The starting design is a nanobody that sits against a mostly helical patch of its target, a RusA family crossover junction endodeoxyribonuclease from Bacillales. None of these binders was made or tested; structures and binding outcomes alike are computed.

Target: MHKLFIPIVPMGAVRTTQKQKFVDERAKRYFTYKQHIALLAKQHIKMPSANPILADITFYMPIPNSWSQKKKERYNGAIHKSKPDIDNLIKGLFDSLNKIAWKDDNQVYEVHSKKIYSFNPGIGVEIWESEEEY

Starting design: QVQLQESGGGLVQAGGSLRLSCAASGYTDFIGVMAWYRQAPGKEREFVAAIFTGVGPYYADSVKGRFTISRDNAKNTVYLQMNSLKPEDTAVYYCAATKYASGTDPDYWGQGTQVTVSS

The predicted pose of the binder on its target:
């Protein structure tokens, strides 16, 4: 089992073409985001798992700076129901952990995920391995 | 296509400071990450610090608070300011660069510069 906190504002996956990787600033930010997560994960995970994986994920989304302090405090830990879509966030994280936490995304058989506001934006992820049976 | 040249290594007493420099030349527009790694004798190369285009720097726990990575875009140079040096910081320090479209492993490595911290 690995338990990580990745102190990076969660970002949804960006679909890229070969052309976009050279000119699109959104694509560049996504590549850098993945490289940052991957580098952090490599400090804690020494080799990819070959086992079936359960992933438990919390996306800690930033509280808008424009809100009053009273609203900010009320919403810390509250359900986040705005963009980015949680499925896109999961894809971005999985793209970043592929070949680091596991050999292939197809090993992930179960995902628990939630998206909430927090004063401390980031990604909480727990990775649980299950032994294969014959 | 990208050459990295480290400088600024040397011998320093424990508690002292050094500043390493990494000059990048060649086709640098596609570099998304510049980083420092180090390798002590008989040990694997380990991550020290990275500076990312568009996001803040990241540090290994062993150096956090003591080392600062920075970048001078006009000179295409990345620095590692190392303060409060300890004997366990003794290593060859390598500059590394990773392209945007690459995986997580660096694409380019410098030759290395020796840092020796005496007790």
């Amino acid at each position: 089992m690995h338990k990580l906190f990745i102190p990076i504002v969660p970002m949804g996956a960006v679909r890229t073409t070969q052309k976009q990787k050279f000119v699109d600033e959104r694509a560049k930010r996504y590549f850098t985001y993945k490289q940052h997560i991957a580098l952090l994960a490599k400090q804690h995970i020494k080799m990819p798992s070959a086992n079936p994986i359960l992933a438990d994920i919390t996306f800690y989304m930033p509280i808008p700076n424009s809100w009053s302090q009273k609203k900010k405090e009320r919403y810390n830990g509250a359900i986040h129901k705005s963009k980015p879509d949680i499925d896109n966030l999961i894809k971005g994280l999985f793209d970043s952990l592929n070949k680091i936490a596991w050999k292939d995304d197809n090993q992930v058989y179960e995902v628990h995920s939630k998206k909430i506001y927090s004063f401390n934006p980031g990604i909480g992820v727990e990775i649980w391995e299950s032994e294969e049976e014959y | 296509q990208v050459q990295l040249q480290e400088s600024g290594g040397g011998l320093v007493q424990a508690g002292g400071s050094l500043r390493l420099s990494c000059a990048a030349s060649g086709y640098t527009d596609f570099i998304g990450v510049m980083a420092w790694y180090r390798q002590a004798p008989g040990k694997e190369r380990e991550f020290v610090a990275a500076i990312f285009t568009g996001v803040g720097p990241y540090y290994a726990d062993s150096v956090k608070g003591r080392f600062t990575i920075s970048r001078d875009n006009a000179k295409n140079t990345v620095y590692l300011q190392m303060n409060s040096l300890k004997p366990e910081d003794t290593a060859v320090y390598y500059c590394a660069a990773t392209k945007y479209a690459s995986g997580t492993d660096p694409d380019y490595w410098g030759q290395g510069t020796q840092v020796t911290v005496s007790s």

Numbering is sequential along each chain, not by an antibody scheme. The binder's CDR2 residues Phe52 and Tyr58, with framework Phe47, cover the target's Thr32, Gln35, His36, Leu39, Leu40 and Gln43. In CDR1, Phe30 meets target Phe22 and Val33 meets target Gln35. In CDR3, Tyr100 lies against target Lys28 and Phe31, while Thr104 hydrogen-bonds to target Lys42 and Asp105 forms a salt bridge with it. All mutations are in the binder.

## Design 1

Q: Is p.Tyr100Ser an upgrade over the starting design?

A: No, it is a large predicted downgrade. The tyrosine ring rests on target Lys28 and Phe31, and with serine the binder cannot be placed reliably. The small side chain probably cannot cover that surface.

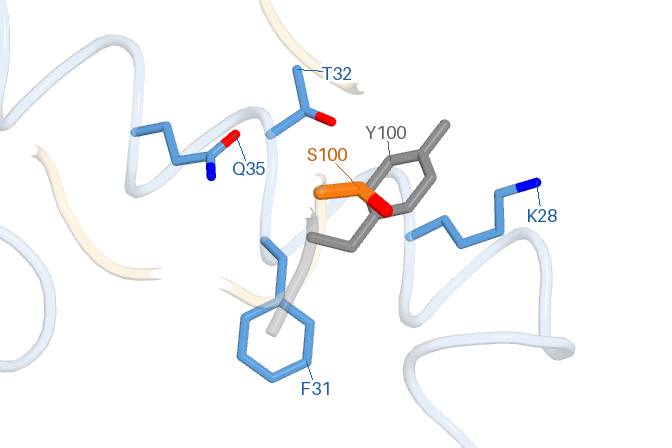
Close-up of p.Tyr100Ser, with the old side chain gray, the new one orange, and target Lys28, Phe31, Thr32 and Gln35 blue. These views use one predicted model apiece and draw its polar contacts as dashes; a bond that most other predictions lack is treated as absent in the text.

## Design 2

Q: How does p.Phe30Met with p.Val33Thr compare with the starting design?

A: It outperforms it in predicted affinity, and both mutations carry forward. Met30 gives up the contact with target Phe22, while Thr33 adds a hydroxyl that hydrogen-bonds to target Gln35. Binder Thr98 and Thr104 also settle against that glutamine, though Thr104 loses its bond to target Lys42. Neither mutation can be credited alone.

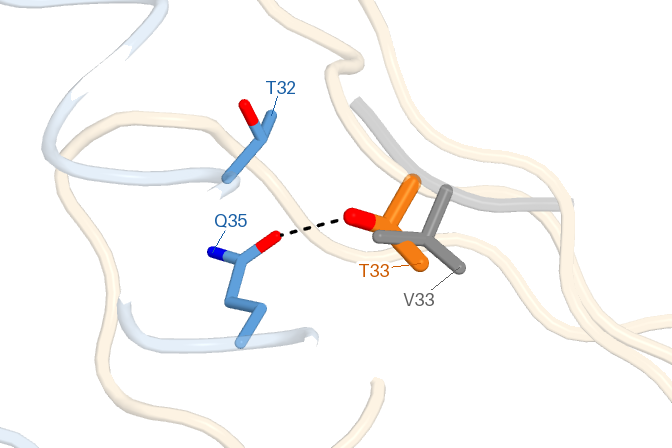
The p.Val33Thr site beside target Thr32 and Gln35.

## Design 3

Q: Would p.Phe52Asp with p.Gly56Ser count as affinity-maturing?

A: No, the pair sharply erodes predicted affinity. Binder Phe52 lies on target His36 and Leu39, and Gly56 only grazes that histidine. The mutant has no dependable modelled position. Burying a charge beside leucine is plausibly costly, but the serine may contribute too.

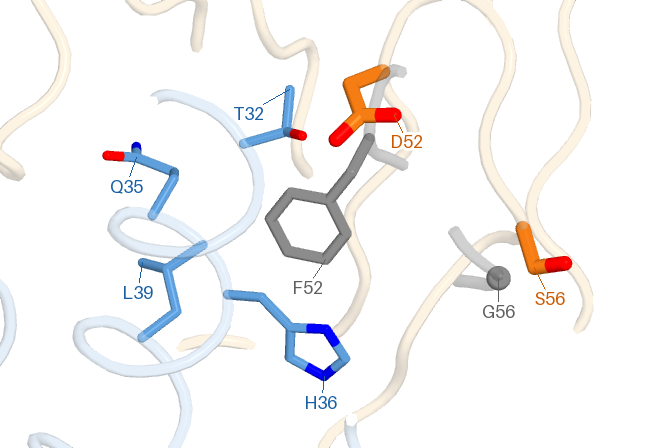
Mutations p.Phe52Asp and p.Gly56Ser near target His36 and Leu39.

## Design 4

Q: Would p.Tyr100Leu with p.Ala101Tyr leave binding unaffected?

A: No, binding is expected to drop. Leu100 keeps target Lys28 and makes a backbone hydrogen bond to target Gln35, but no longer covers target Phe31 and Thr32. Where alanine only brushes target Phe31, Tyr101 lies against it and reaches target Lys21 and Phe22. The added contacts apparently do not repay the loss.

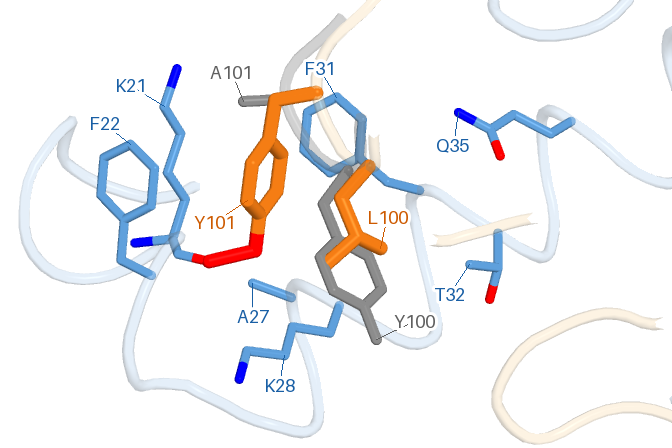
Mutations p.Tyr100Leu and p.Ala101Tyr among target Lys21, Phe22, Lys28 and Phe31.

## Design 5

Q: Is p.Gly32Tyr a gain, a loss or neutral for binding?

A: A large predicted loss. The glycine sits just within reach of target Thr32 and Gln35, and tyrosine leaves the binder's placement uncertain. There may be no room for a ring, or the loop may need glycine's backbone freedom.

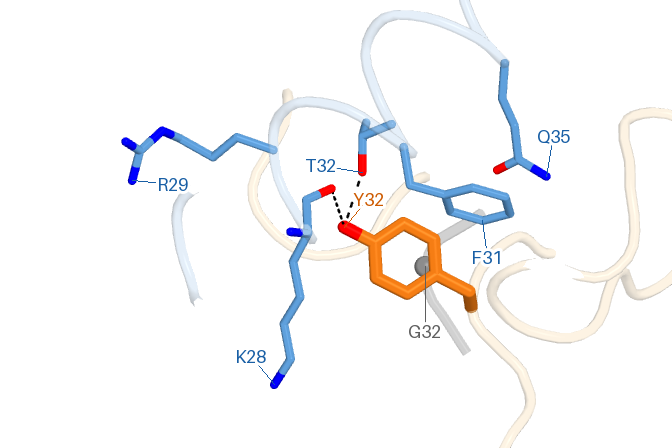
The p.Gly32Tyr site with target Lys28, Arg29, Thr32 and Gln35.

## Design 6

Q: Is p.Tyr58Leu an upgrade over the best design so far?

A: Yes, it is a predicted upgrade, and it is kept. Leucine holds target His36, Leu39 and Leu40 while releasing target Gln43. Binder Val55 now meets target Ile8 and His36, and binder Thr104 regains its bond to target Lys42. A compact nonpolar side chain may let CDR2 seat better.

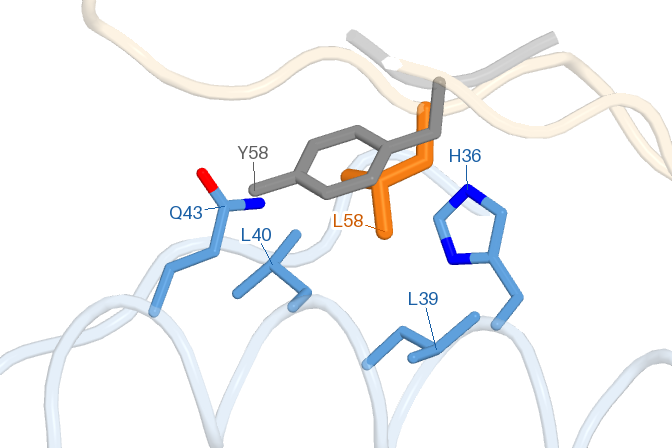
Mutation p.Tyr58Leu against target His36, Leu39, Leu40 and Gln43.

## Design 7

Q: How does p.Phe52Asn with p.Thr53Val compare with the best design so far?

A: It falls short in predicted affinity. Asn52 touches target Thr32 instead of spanning target Gln35, His36 and Leu39. Val53 preserves the hydrogen bond to target Thr32, which uses the binder's backbone. The missing ring is the likelier cause, though this pair does not isolate it.

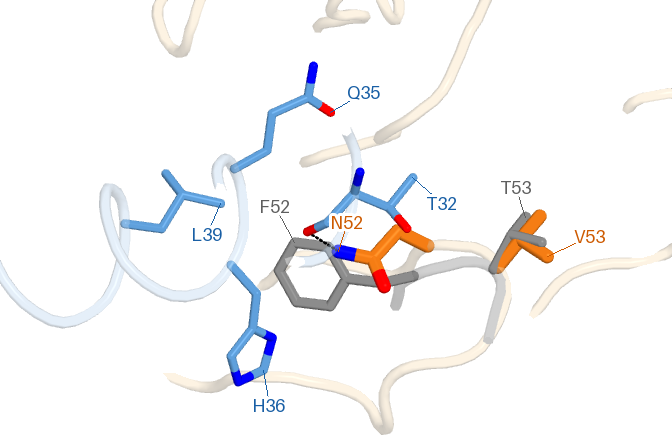
Mutations p.Phe52Asn and p.Thr53Val beside target Thr32, Gln35, His36 and Leu39.

## Design 8

Q: Would p.Phe52Leu be an affinity-maturing mutation?

A: No, computed affinity erodes severely. Leucine contacts target Thr32, Gln35 and His36 but misses target Leu39. Binder Val55 slips off target Ile8 and His36, and binder Lys99 loses its backbone bond to target Gln35. Being hydrophobic seems insufficient without the ring's reach and shape.

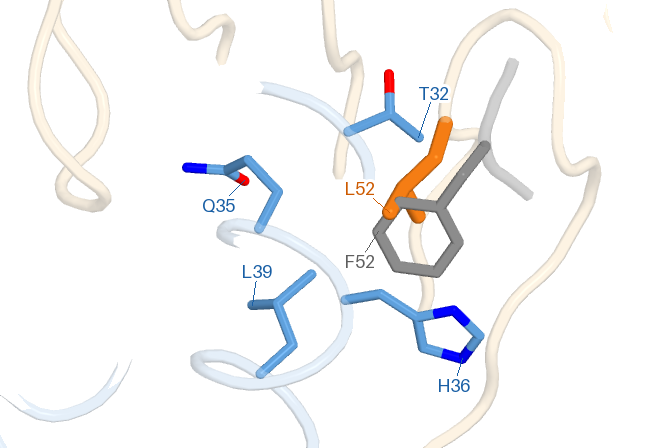
The p.Phe52Leu site with target Thr32, Gln35, His36 and Leu39.

## Design 9

Q: Is it true that p.Pro57Gly with p.Ser102Ile leaves binding unaffected?

A: No, predicted binding drops. Ile102 finds target Gln18, but Gly57 loses proline's light touch on target His36. Nearby, binder Thr53 loses its bond to target Thr32, and binder Val55 leaves target Ile8 and His36. Replacing rigid proline with flexible glycine may loosen CDR2, although either mutation could be responsible.

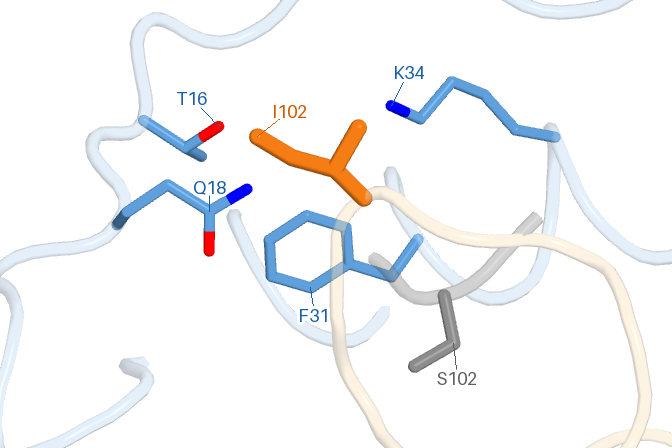
Mutation p.Ser102Ile near target Thr16, Gln18, Phe31 and Lys34, with the old binder laid onto the new pose.

## Design 10

Q: Should p.Phe52Ser be labelled gain, loss or neutral?

A: Loss, by prediction. Serine hydrogen-bonds to target His36 and touches target Thr32, but forfeits the ring's contacts with target Gln35 and Leu39. As with asparagine and leucine, failing to reach target Leu39 may matter. The contacts do not clearly explain why serine fares less badly than leucine.

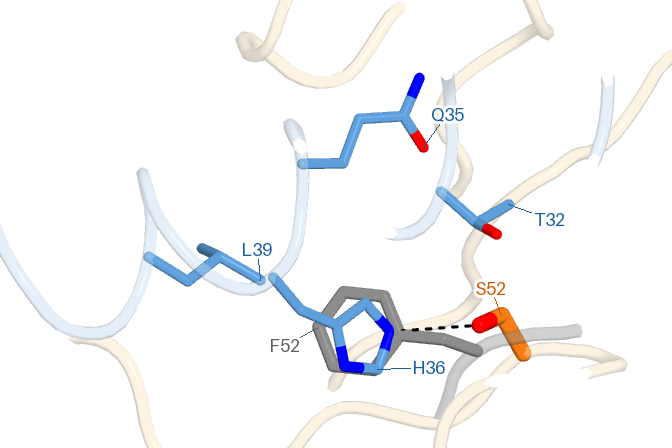
Mutation p.Phe52Ser facing target Thr32, Gln35, His36 and Leu39.

## Design 11

Q: Is p.Thr98His an upgrade for binding?

A: No, it is a modelled downgrade. Histidine presses on target Gln35, which threonine only skims. Meanwhile binder Phe52 loses that glutamine, and binder Thr53 its bond to target Thr32. The bulkier side chain may gain its contact at its neighbours' expense.

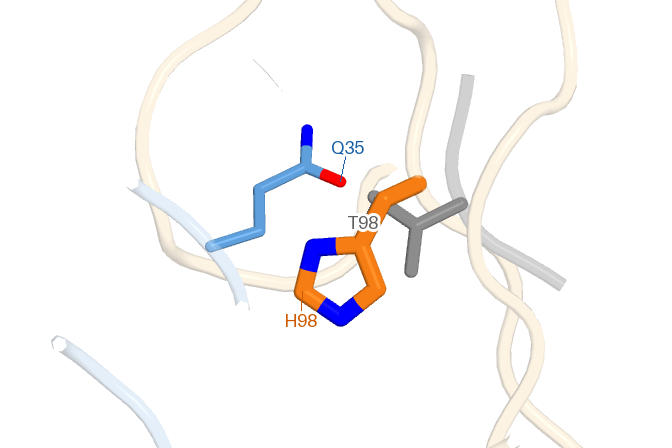
The p.Thr98His site next to target Gln35.

## Design 12

Q: How does p.Thr33Val with p.Thr98Ile compare with the best design so far?

A: It comes out ahead in predicted affinity, and both mutations stay. The restored Val33 trades a hydrogen bond for packing against target Gln35, while Ile98, like threonine, hardly reaches that residue. The contacts do not explain the gain. Two nonpolar side chains might fit together better within the binder, but their separate effects are unknown.

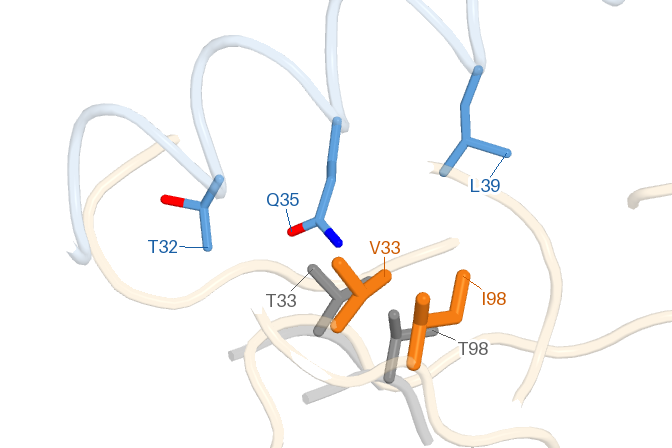
Mutations p.Thr33Val and p.Thr98Ile near target Thr32, Gln35 and Leu39.

## Design 13

Q: Would p.Leu58Tyr mature affinity in this setting?

A: No, it erodes predicted affinity. Tyrosine recovers target Gln43 and keeps leucine's contacts, so touching more of the target is not necessarily better. As in design 6, leucine seems the better fit beside target Leu39 and Leu40.

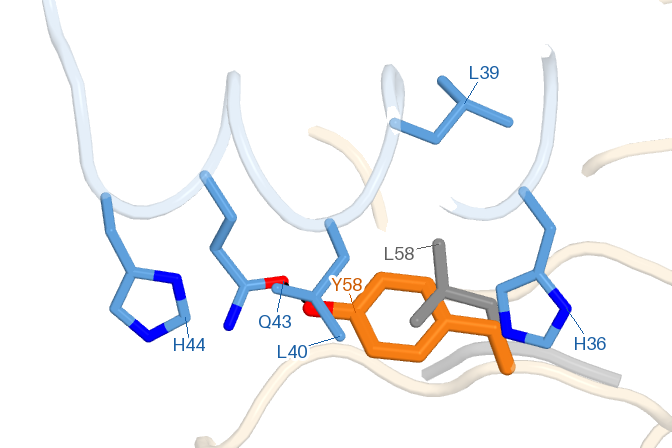
Mutation p.Leu58Tyr with target His36, Leu39, Leu40 and Gln43.

## Design 14

Q: Would binding be unaffected by p.Tyr100Pro with p.Ala101Tyr?

A: No, it is predicted to fall steeply. Pro100 makes no lasting contact, losing the packing on target Lys28, Phe31 and Thr32 and the backbone bond to target Gln35. Proline's constrained backbone may also distort CDR3. Tyr101 again reaches target Lys21, Phe22 and Phe31 without rescuing the design.

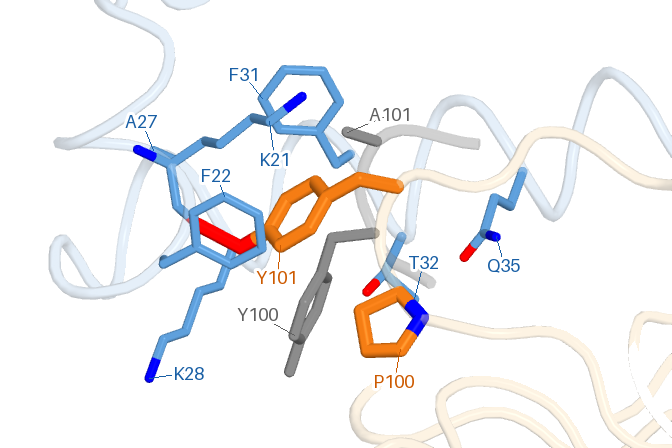
Mutations p.Tyr100Pro and p.Ala101Tyr among target Lys21, Phe22, Lys28, Phe31 and Gln35.

## Design 15

Q: Is p.Leu58Arg with p.Gly103Lys a gain, a loss or neutral?

A: A heavy predicted loss. No trustworthy arrangement of the complex emerges. Arg58 would bring charge to target Leu39 and Leu40, and Lys103 adds bulk where glycine's backbone bonds to target Gln35. Either could disrupt the fit.

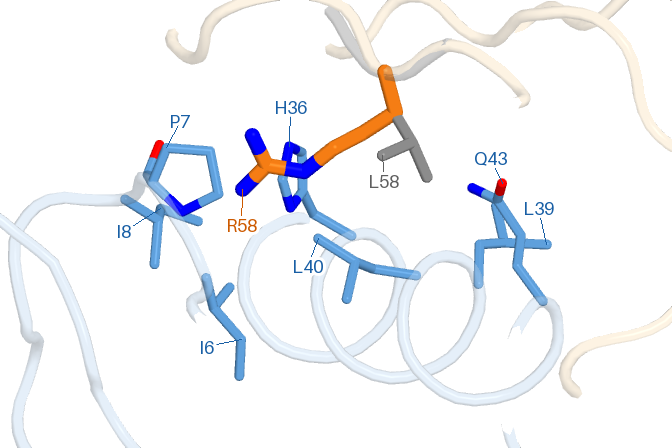
Mutation p.Leu58Arg near target Ile8, His36, Leu39 and Leu40, with the variant laid onto the earlier design's pose.

## Design 16

Q: Is p.Leu58Ile with p.Ser102Gly an upgrade over the best design so far?

A: No, it is a predicted downgrade. Ile58 meets the same target residues as leucine, and Gly102 stays at the fringe of target Gln35, but binder Phe47 loses target Leu39. Isoleucine's different branching or a more flexible CDR3 could be the cause.

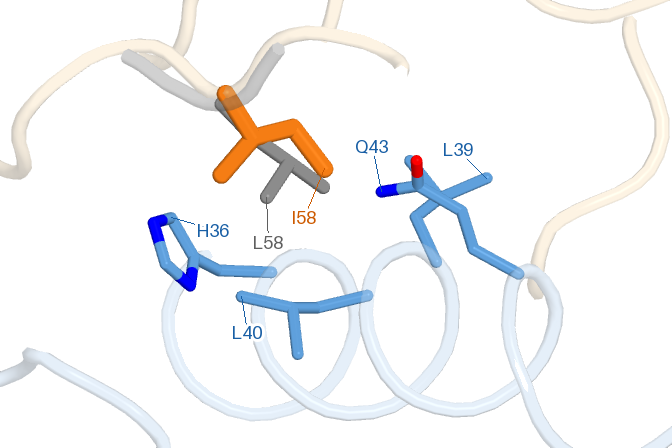
The p.Leu58Ile site against target His36, Leu39 and Leu40.

## What the predictions favor

Design 12 is the best overall, with far better predicted binding than the start. It carries p.Phe30Met, p.Tyr58Leu and p.Thr98Ile, with position 33 back at valine.

Final design: QVQLQESGGGLVQAGGSLRLSCAASGYTDMIGVMAWYRQAPGKEREFVAAIFTGVGPLYADSVKGRFTISRDNAKNTVYLQMNSLKPEDTAVYYCAAIKYASGTDPDYWGQGTQVTVSS

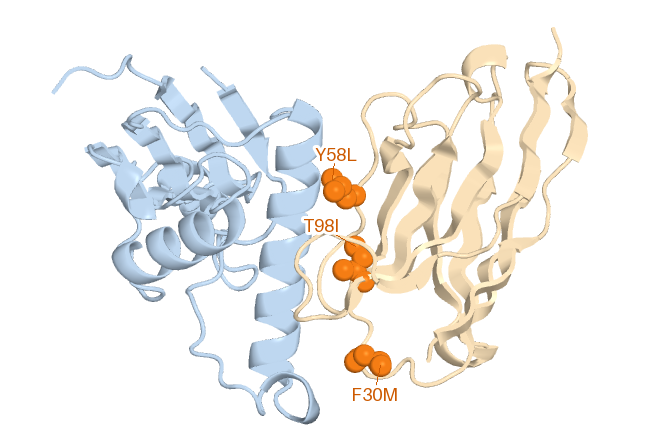
The whole final complex, with the target pale blue, the binder pale orange and the side chains that differ from the start as orange spheres.

The predictions favor well-fitted nonpolar cover of the target's helical face: binder Phe52 reaching from target Thr32 to Leu39, binder Leu58 on target His36, Leu39 and Leu40, and binder Tyr100 on target Lys28 and Phe31. Binder Phe47 and Val55 extend that cover, and valine with isoleucine is preferred to paired threonines at binder positions 33 and 98. Polar support comes from CDR3 backbone bonds to target Gln35 and from binder Thr104 and Asp105 at target Lys42, though those two positions are never varied.

The predictions disfavor replacing the rings at binder positions 52 and 100, or putting tyrosine at 32 or histidine at 98. Paired mutations also suggest avoiding charge at binder positions 52 and 58, bulk at 103 and loss of proline at 57. An extra contact at the edge seems a poor trade for disturbing the central fit.